# Reshaping a Helical Minibinder on a Putative rRNA Nuclease

The surface covered here is mostly greasy. A target loop offers glycine, phenylalanine, leucine and alanine; a neighboring strand adds a glutamate and a proline; and two helices contribute alanines, an isoleucine and a tyrosine, with a glutamine and glutamates at the polar margin. The target is a putative pre-16S rRNA nuclease from Candidatus Woesebacteria, and the binder is an 82-residue helical minibinder.

Target sequence: MTILCIDYGERKLGIAISRGFLAEPIAVLQNVSSSSVVEKLRGIVDREEVSEILVGLAEGTVADAQQRFGEDLQHAVNVPVKFVDETLSTKDAQAKAIEAGIPQKKRHEMEDAYAAAIILQNYLESQAGV

Starting binder sequence: QSKKMSLSEYMDGIDIDSESFHINLVFLTNYVEKSGNEEDIREAIAFLRKMFKKVDDEETREFLRELIKELEEEERKLEAKQ

The predicted pose of the binder on its target:
């Protein structure tokens, strides 16, 4: 079962994937246009045989853009697109640990992909609970 | 039938040669800290020390030292509650 997770932003998207129990950050895409981004994601879905897509929902005005993106993506793919809530307490703890542990030179280039991996990992752990 | 990942399966999934190595170590430490289980924390510390001996990169060694220090502090906090 392969799950793709997207941290959508107006400028960039972070992409993570899981084939099992550990999330892996795989890419950051520039958000040049909605149609260009959706087409690239269709390619990833087909190539990686993705079975489910998660889109993170932040709080505030960013959530509107993420929701519109998820709806557009759902029309373009044949797999379920689900929204996952980004709880601040969980995200804050993991973001702090990542800043302390990830080498600075990689952090700037892949930051959004790491954010997607955190969202995906929390989802995987929530599904594995009681 | 439970889908809960055991700590052993978590650690077996961490690949020292993967580009995901650092973030998977963060996932491991977060997992054991959330559990509040002293034995899980001790096992994770042992695993991190094993990884420390295998890596050549000084930046990664420093990262591992920081994670070990965090888990040792958490272990002490849990022992104090007994």

In the starting model, the binder's Phe27, on helix 2, sat against target residues Ala23, Ala117, Ile118 and Gln121. Nearby, binder Ile23 met Pro25 and Tyr114, and Asn24 hydrogen-bonded to the backbone of Ala23. Binder Tyr10, on helix 1, touched Leu22 and hydrogen-bonded to Gln121 and Glu125, while Lys34 formed a salt bridge with Glu125. Every structure and every outcome below is a model's computed judgment, not a laboratory measurement. Each mutation was tried on the parent, meaning the best design so far.

## Round 1: F27V

F27V, on helix 2, was predicted to bind worse than the parent, which stayed unchanged. Phe27 had packed against target Ala23, Ala117, Ile118 and Gln121; Val27 could not be placed with confidence. Valine is smaller and lacks the aromatic ring, so it probably filled this largely apolar site less well.

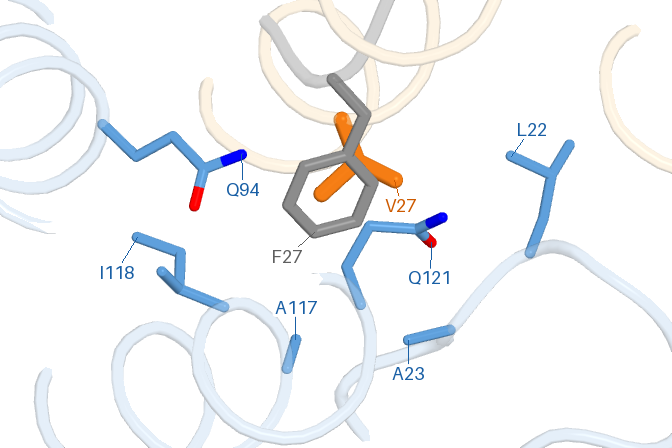
F27V in close-up, with the old side chain gray, the new one orange and target residues including Leu22, Ala23, Ala117, Ile118 and Gln121 blue. Dashes in these pictures mark polar contacts in a single prediction; the text goes by what most predictions agree on, which may be fewer bonds.

## Round 2: K3L

K3L, in the binder's N-terminal loop, left computed binding about level, and the parent was kept. Lys3 had made only a marginal contact with target Ala128, and Leu3 held no lasting contact at all. With so little at stake here, exchanging a charged side chain for a greasy one probably had little to act on.

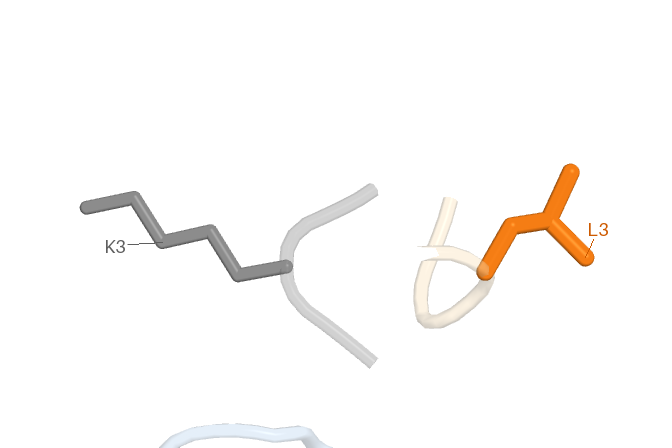
K3L, with the old binder laid onto the new pose; no target residue lies close enough to be drawn.

## Round 3: N30Y

N30Y, on helix 2, came out behind in the prediction, so the parent was retained. Asn30 had no lasting contact with the target, and the model was unsure where Tyr30 should go. The larger aromatic side chain may have been hard to accommodate, although the contacts do not establish why the prediction fell.

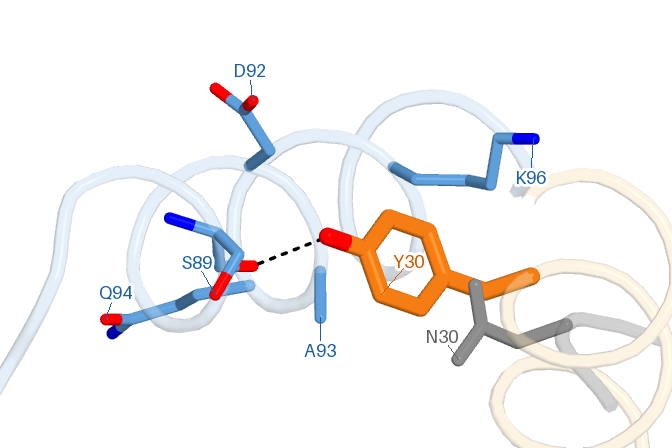
N30Y beside target residues Ser89, Asp92, Ala93, Gln94 and Lys96.

## Round 4: E59A

E59A, on helix 4, made no real difference to predicted binding, and the parent carried on. Glu59 had packed against target Pro103; Ala59 kept only a faint contact with Gly101. Proline offers no charge to pair with a glutamate, which may be why losing the acid cost so little.

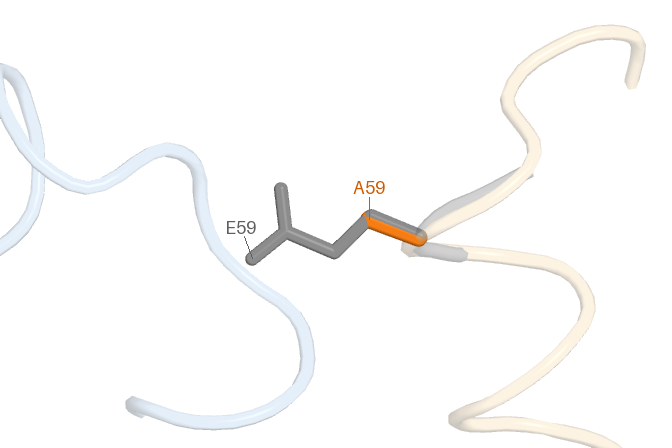
E59A, with the old binder laid onto the new pose; no target residue lies close enough to be drawn.

## Round 5: F27N

F27N was a poorer predicted binder than the parent, which remained in place. The mutation returned to the helix 2 position facing target Ala23, Ala117, Ile118 and Gln121. Asn27, like Val27 before it, had no confident placement. Asparagine is both smaller and more polar than phenylalanine, a likely mismatch for a mainly apolar site.

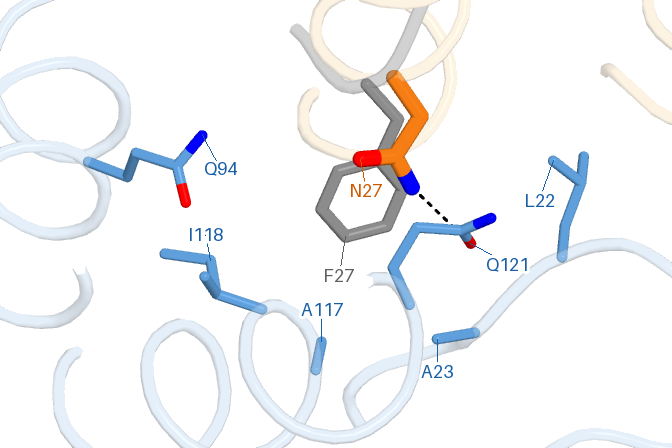
F27N beside target residues Leu22, Ala23, Gln94, Ala117, Ile118 and Gln121.

## Round 6: S20I

With S20I, computed binding went down, and the parent was not replaced. Ser20, on helix 2, had lightly touched target Glu24 and Pro25. Ile20 was not confidently positioned. A bulky greasy side chain beside the charged Glu24 was probably a worse match than small, polar serine.

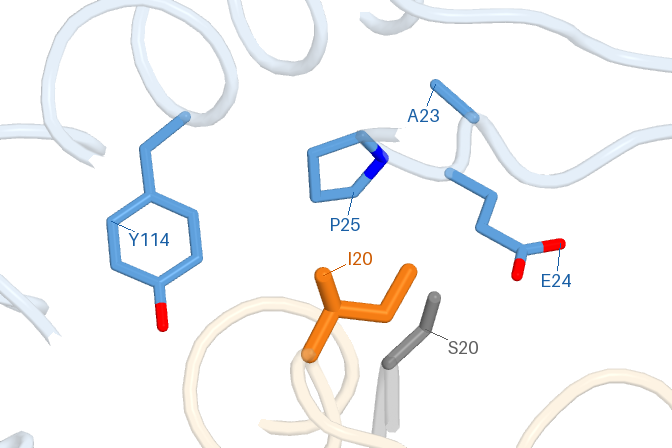
S20I beside target residues Ala23, Glu24, Pro25 and Tyr114.

## Round 7: Y10L

Y10L, on helix 1, came out ahead in the prediction and became the new parent. Tyr10 had packed on target Leu22 and hydrogen-bonded to Gln121 and Glu125. Leu10 gave up both hydrogen bonds but kept Leu22, while the binder's Met5 gained contact with Glu125. An aliphatic side chain probably suited Leu22 well enough to outweigh the lost polar contacts.

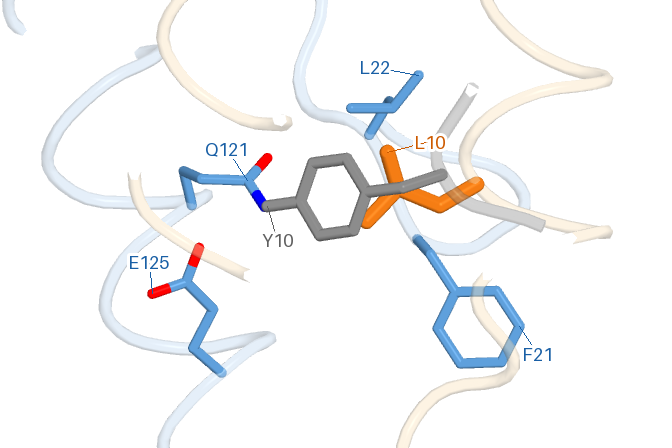
Y10L beside target residues Phe21, Leu22, Gln121 and Glu125.

## Round 8: H22F

H22F, on helix 2, scarcely moved the prediction, so the Y10L design stayed the parent. His22 had packed on target Gly101; Phe22 reached Ile102 and Pro103 instead. Elsewhere, binder Met5 lost its contact with Glu125. The new apolar contacts may have been offset by that loss, leaving no clear gain.

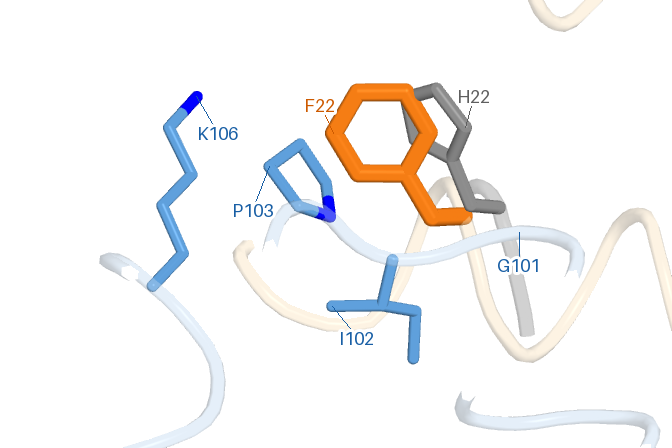
H22F beside target residues Gly101, Ile102, Pro103 and Lys106.

## Round 9: L10A

L10A was predicted to bind about as well as the parent, which was kept. Leu10 had packed on target Leu22, and Ala10 touched both Phe21 and Leu22. Binder His22 gained a hydrogen bond to the backbone of Gly101 and packing on Ile102. Against that, Met5 lost Glu125, Glu9 lost Phe21 and Phe27 lost Leu22. These mixed changes fit a level result, and a small aliphatic residue seemed tolerable here.

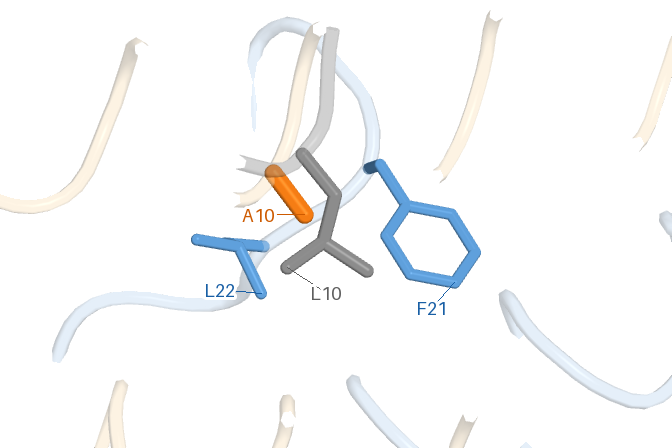
L10A beside target residues Phe21 and Leu22.

## Round 10: S2Q

S2Q, near the binder's N-terminus, brought no meaningful change in computed binding, and the parent stood. Ser2 had no lasting target contact, whereas the longer Gln2 packed on Gln127. One added contact between polar side chains, probably at the margin of the interface, was apparently worth little.

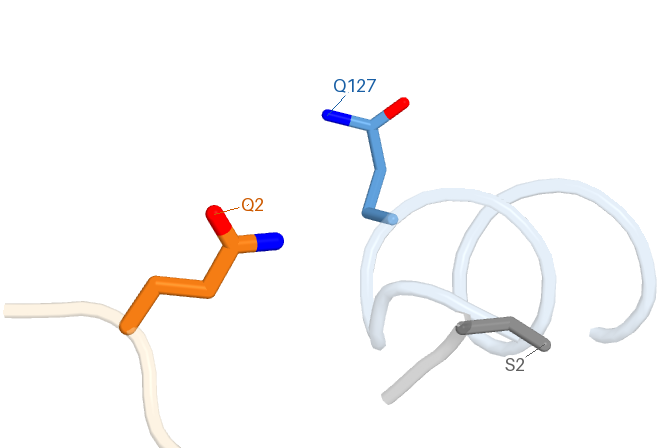
S2Q beside target residue Gln127, with the old binder laid onto the new pose.

## Round 11: E9S

E9S, on helix 1, was a far better predicted binder and replaced the parent. Glu9 had packed on target Phe21, and Ser9 still did; binder Leu10 now reached Phe21 as well. Glutamate's charge had no recorded polar partner beside that aromatic ring, so a small, uncharged side chain was probably the easier neighbor. The contacts alone do not account for so large a gain.

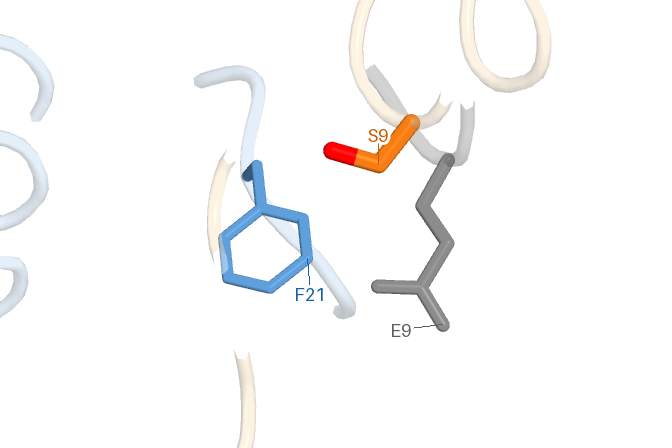
E9S beside target residue Phe21.

## Round 12: E59D

E59D ended roughly even with the parent in the prediction and was not carried forward. In this parent, Glu59 on helix 4 no longer had a lasting target contact, and neither did Asp59. The mutation kept the negative charge and shortened the side chain, at a place where the target seemed to be taking little notice of either.

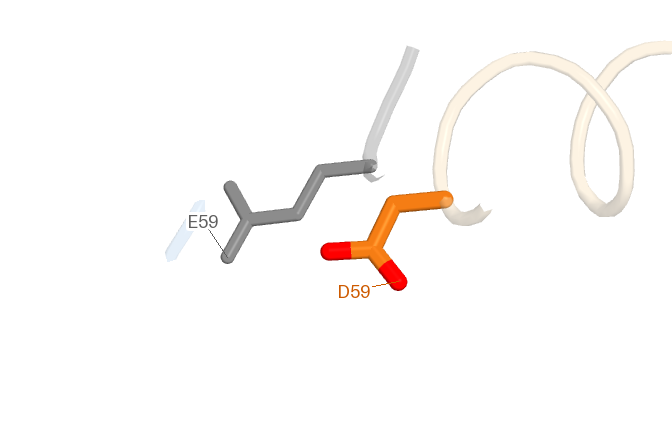
E59D in close-up; no target residue lies close enough to be drawn.

## Round 13: I23E

I23E, on helix 2, was predicted to bind far worse, and the parent was retained. Ile23 had packed on target Tyr114; Glu23 had no confident placement. Putting a negative charge where a greasy side chain had met an aromatic one probably carried a heavy penalty, with no positively charged partner recorded to repay it.

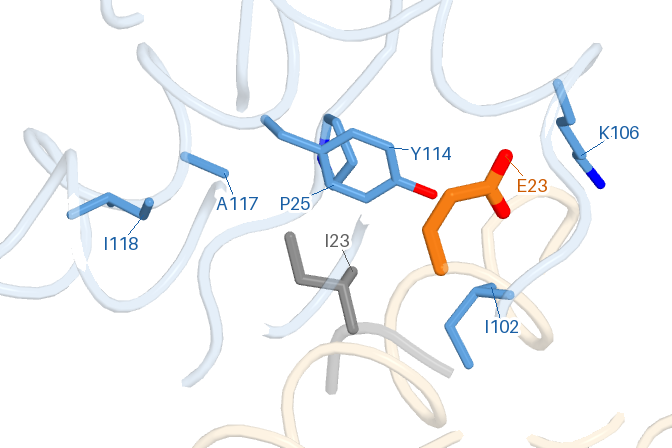
I23E beside target residues Pro25, Ile102, Lys106, Tyr114, Ala117 and Ile118.

## Round 14: E33Q

E33Q, also on helix 2, kept predicted binding about where it was, and the parent did not change. Glu33 had formed a salt bridge with target Lys96. Gln33, having no charge, could not keep it and made no lasting contact. The model apparently gave that salt bridge little weight.

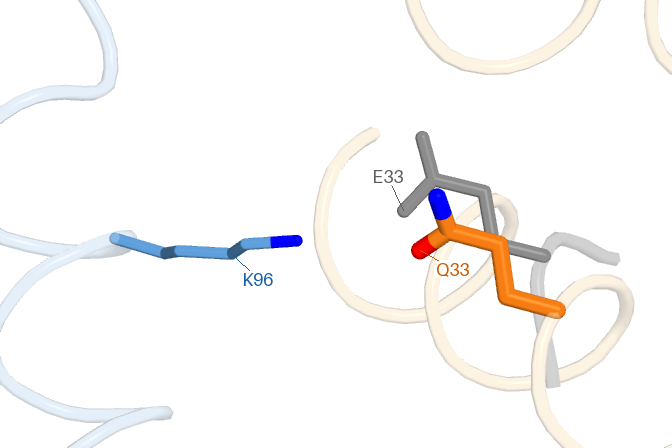
E33Q beside target residue Lys96.

## Round 15: L10F

L10F sent computed binding sharply down, leaving the parent in place. Leu10 had packed on target Phe21 and Leu22, but Phe10 kept only Leu22. Binder Lys3 also lost Phe21, and Met5 lost Leu124 and Glu125. The bulkier aromatic ring was probably too large for this spot and disturbed its neighbors, whereas leucine and alanine had both been accommodated.

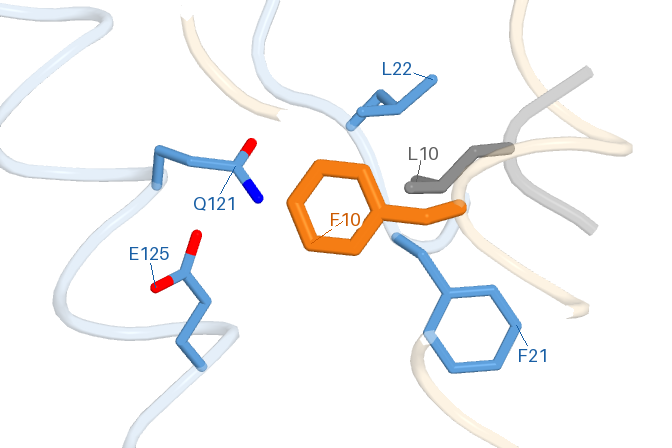
L10F beside target residues Phe21, Leu22, Gln121 and Glu125.

## Round 16: I14R

I14R, in the loop after helix 1, finished far behind the parent in the prediction and was dropped. Ile14 had only grazed target Leu22, while Arg14 formed a salt bridge with Glu24. But the whole pose shifted. Binder Glu19, Ile23 and Val26 gained contacts with Tyr114, Ile98 and Ala97, while Lys3 lost Phe21 and Met5 lost Leu124 and Glu125. The long, charged side chain probably gained its partner at the expense of a better overall fit.

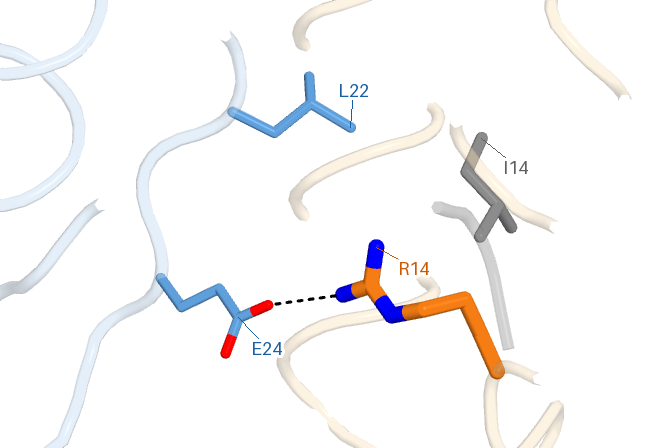
I14R beside target residues Leu22 and Glu24, with the old binder laid onto the new pose.

## Round 17: F27L

F27L was predicted to bind worse than the parent, which was kept. Phe27 had packed on target Leu22, Ala23, Ala117, Ile118 and Gln121. Leu27 held on to only Leu22 and Gln121, though binder Tyr31 gained contact with Glu125. Leucine is greasy but lacks the ring, so apolar character alone was probably not enough here.

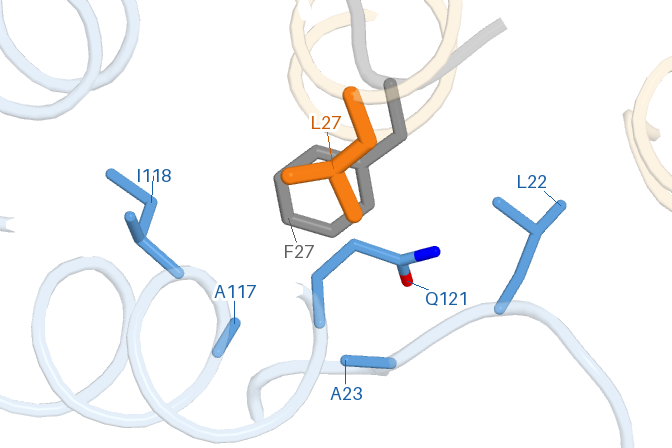
F27L beside target residues Leu22, Ala23, Ala117, Ile118 and Gln121.

## Round 18: I14L

I14L proved neutral in the prediction, and the parent remained. Ile14 and Leu14 each made the same slight contact with target Leu22. The two side chains are equal in size and similarly greasy, which probably explains why the model hardly distinguished them.

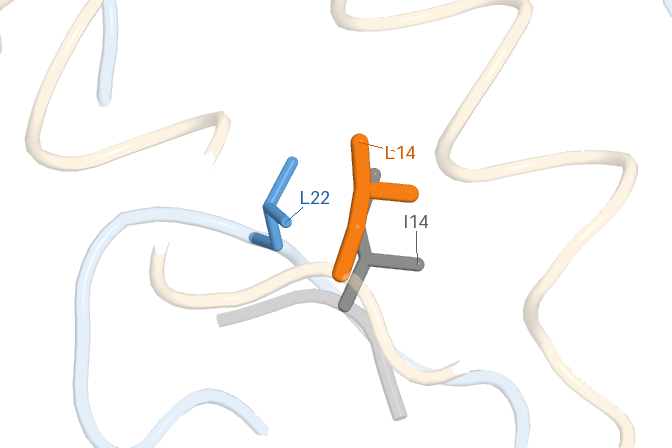
I14L beside target residue Leu22.

## Round 19: G13E

G13E, near the end of helix 1, was a better predicted binder than the parent and took its place. Gly13 had only brushed target Leu22. Glu13 packed on Gly20, Phe21 and Leu22 and hydrogen-bonded to the backbone of Phe21 and Leu22. Binder Val26 exchanged Lys96 for Ala97. Glycine has no side chain to offer, so the gain probably came from a longer one that could satisfy polar backbone groups.

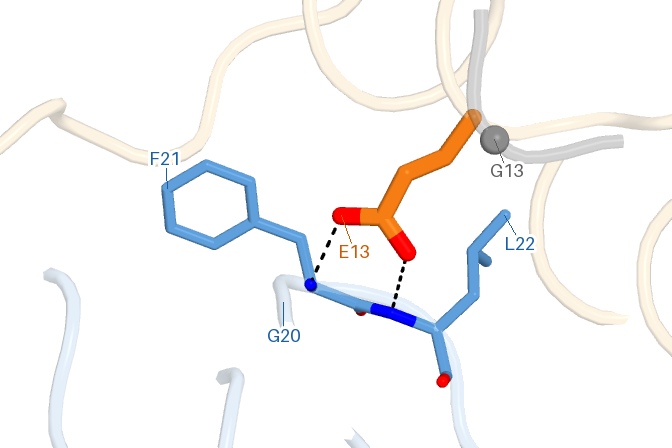
G13E beside target residues Gly20, Phe21 and Leu22.

## The final design

The best design carried E9S + Y10L + G13E and was predicted to bind far better than the starting one, with a confidently modelled interface.

Final binder sequence: QSKKMSLSSLMDEIDIDSESFHINLVFLTNYVEKSGNEEDIREAIAFLRKMFKKVDDEETREFLRELIKELEEEERKLEAKQ

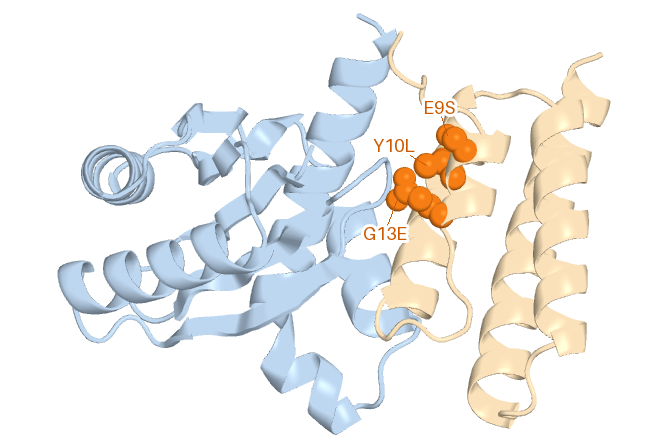
The whole final complex, with the target pale blue, the binder pale orange and the side chains that differ from the start shown as orange spheres.

## What this target wants from a binder

The predictions favor an interface carried by helices 1 and 2. At position 27, they favor phenylalanine against target Leu22, Ala23, Ala117, Ile118 and Gln121: valine, leucine and asparagine all fell behind. Position 23 appears to need a greasy residue facing Pro25 and Tyr114, with glutamate strongly disfavored.

Around target Phe21 and Leu22, fit matters. Position 10 favors a compact aliphatic side chain; leucine beat tyrosine, alanine matched leucine, and phenylalanine did badly. Position 9 favors small, uncharged serine over glutamate. Yet acids are not excluded from this region: at position 13, glutamate helped, probably because it found backbone hydrogen bonds. A charge seems to need a partner, and even a partner may not suffice, since arginine at position 14 gained a salt bridge and still fared far worse. Isoleucine and leucine were interchangeable there.

Bulk is best avoided at position 20, where serine beat isoleucine, and at position 30, where tyrosine hurt for less certain reasons. Positions 2, 3, 22, 33 and 59 tolerated the changes tried, so they look like poor places to seek large gains, although other side chains remain untested.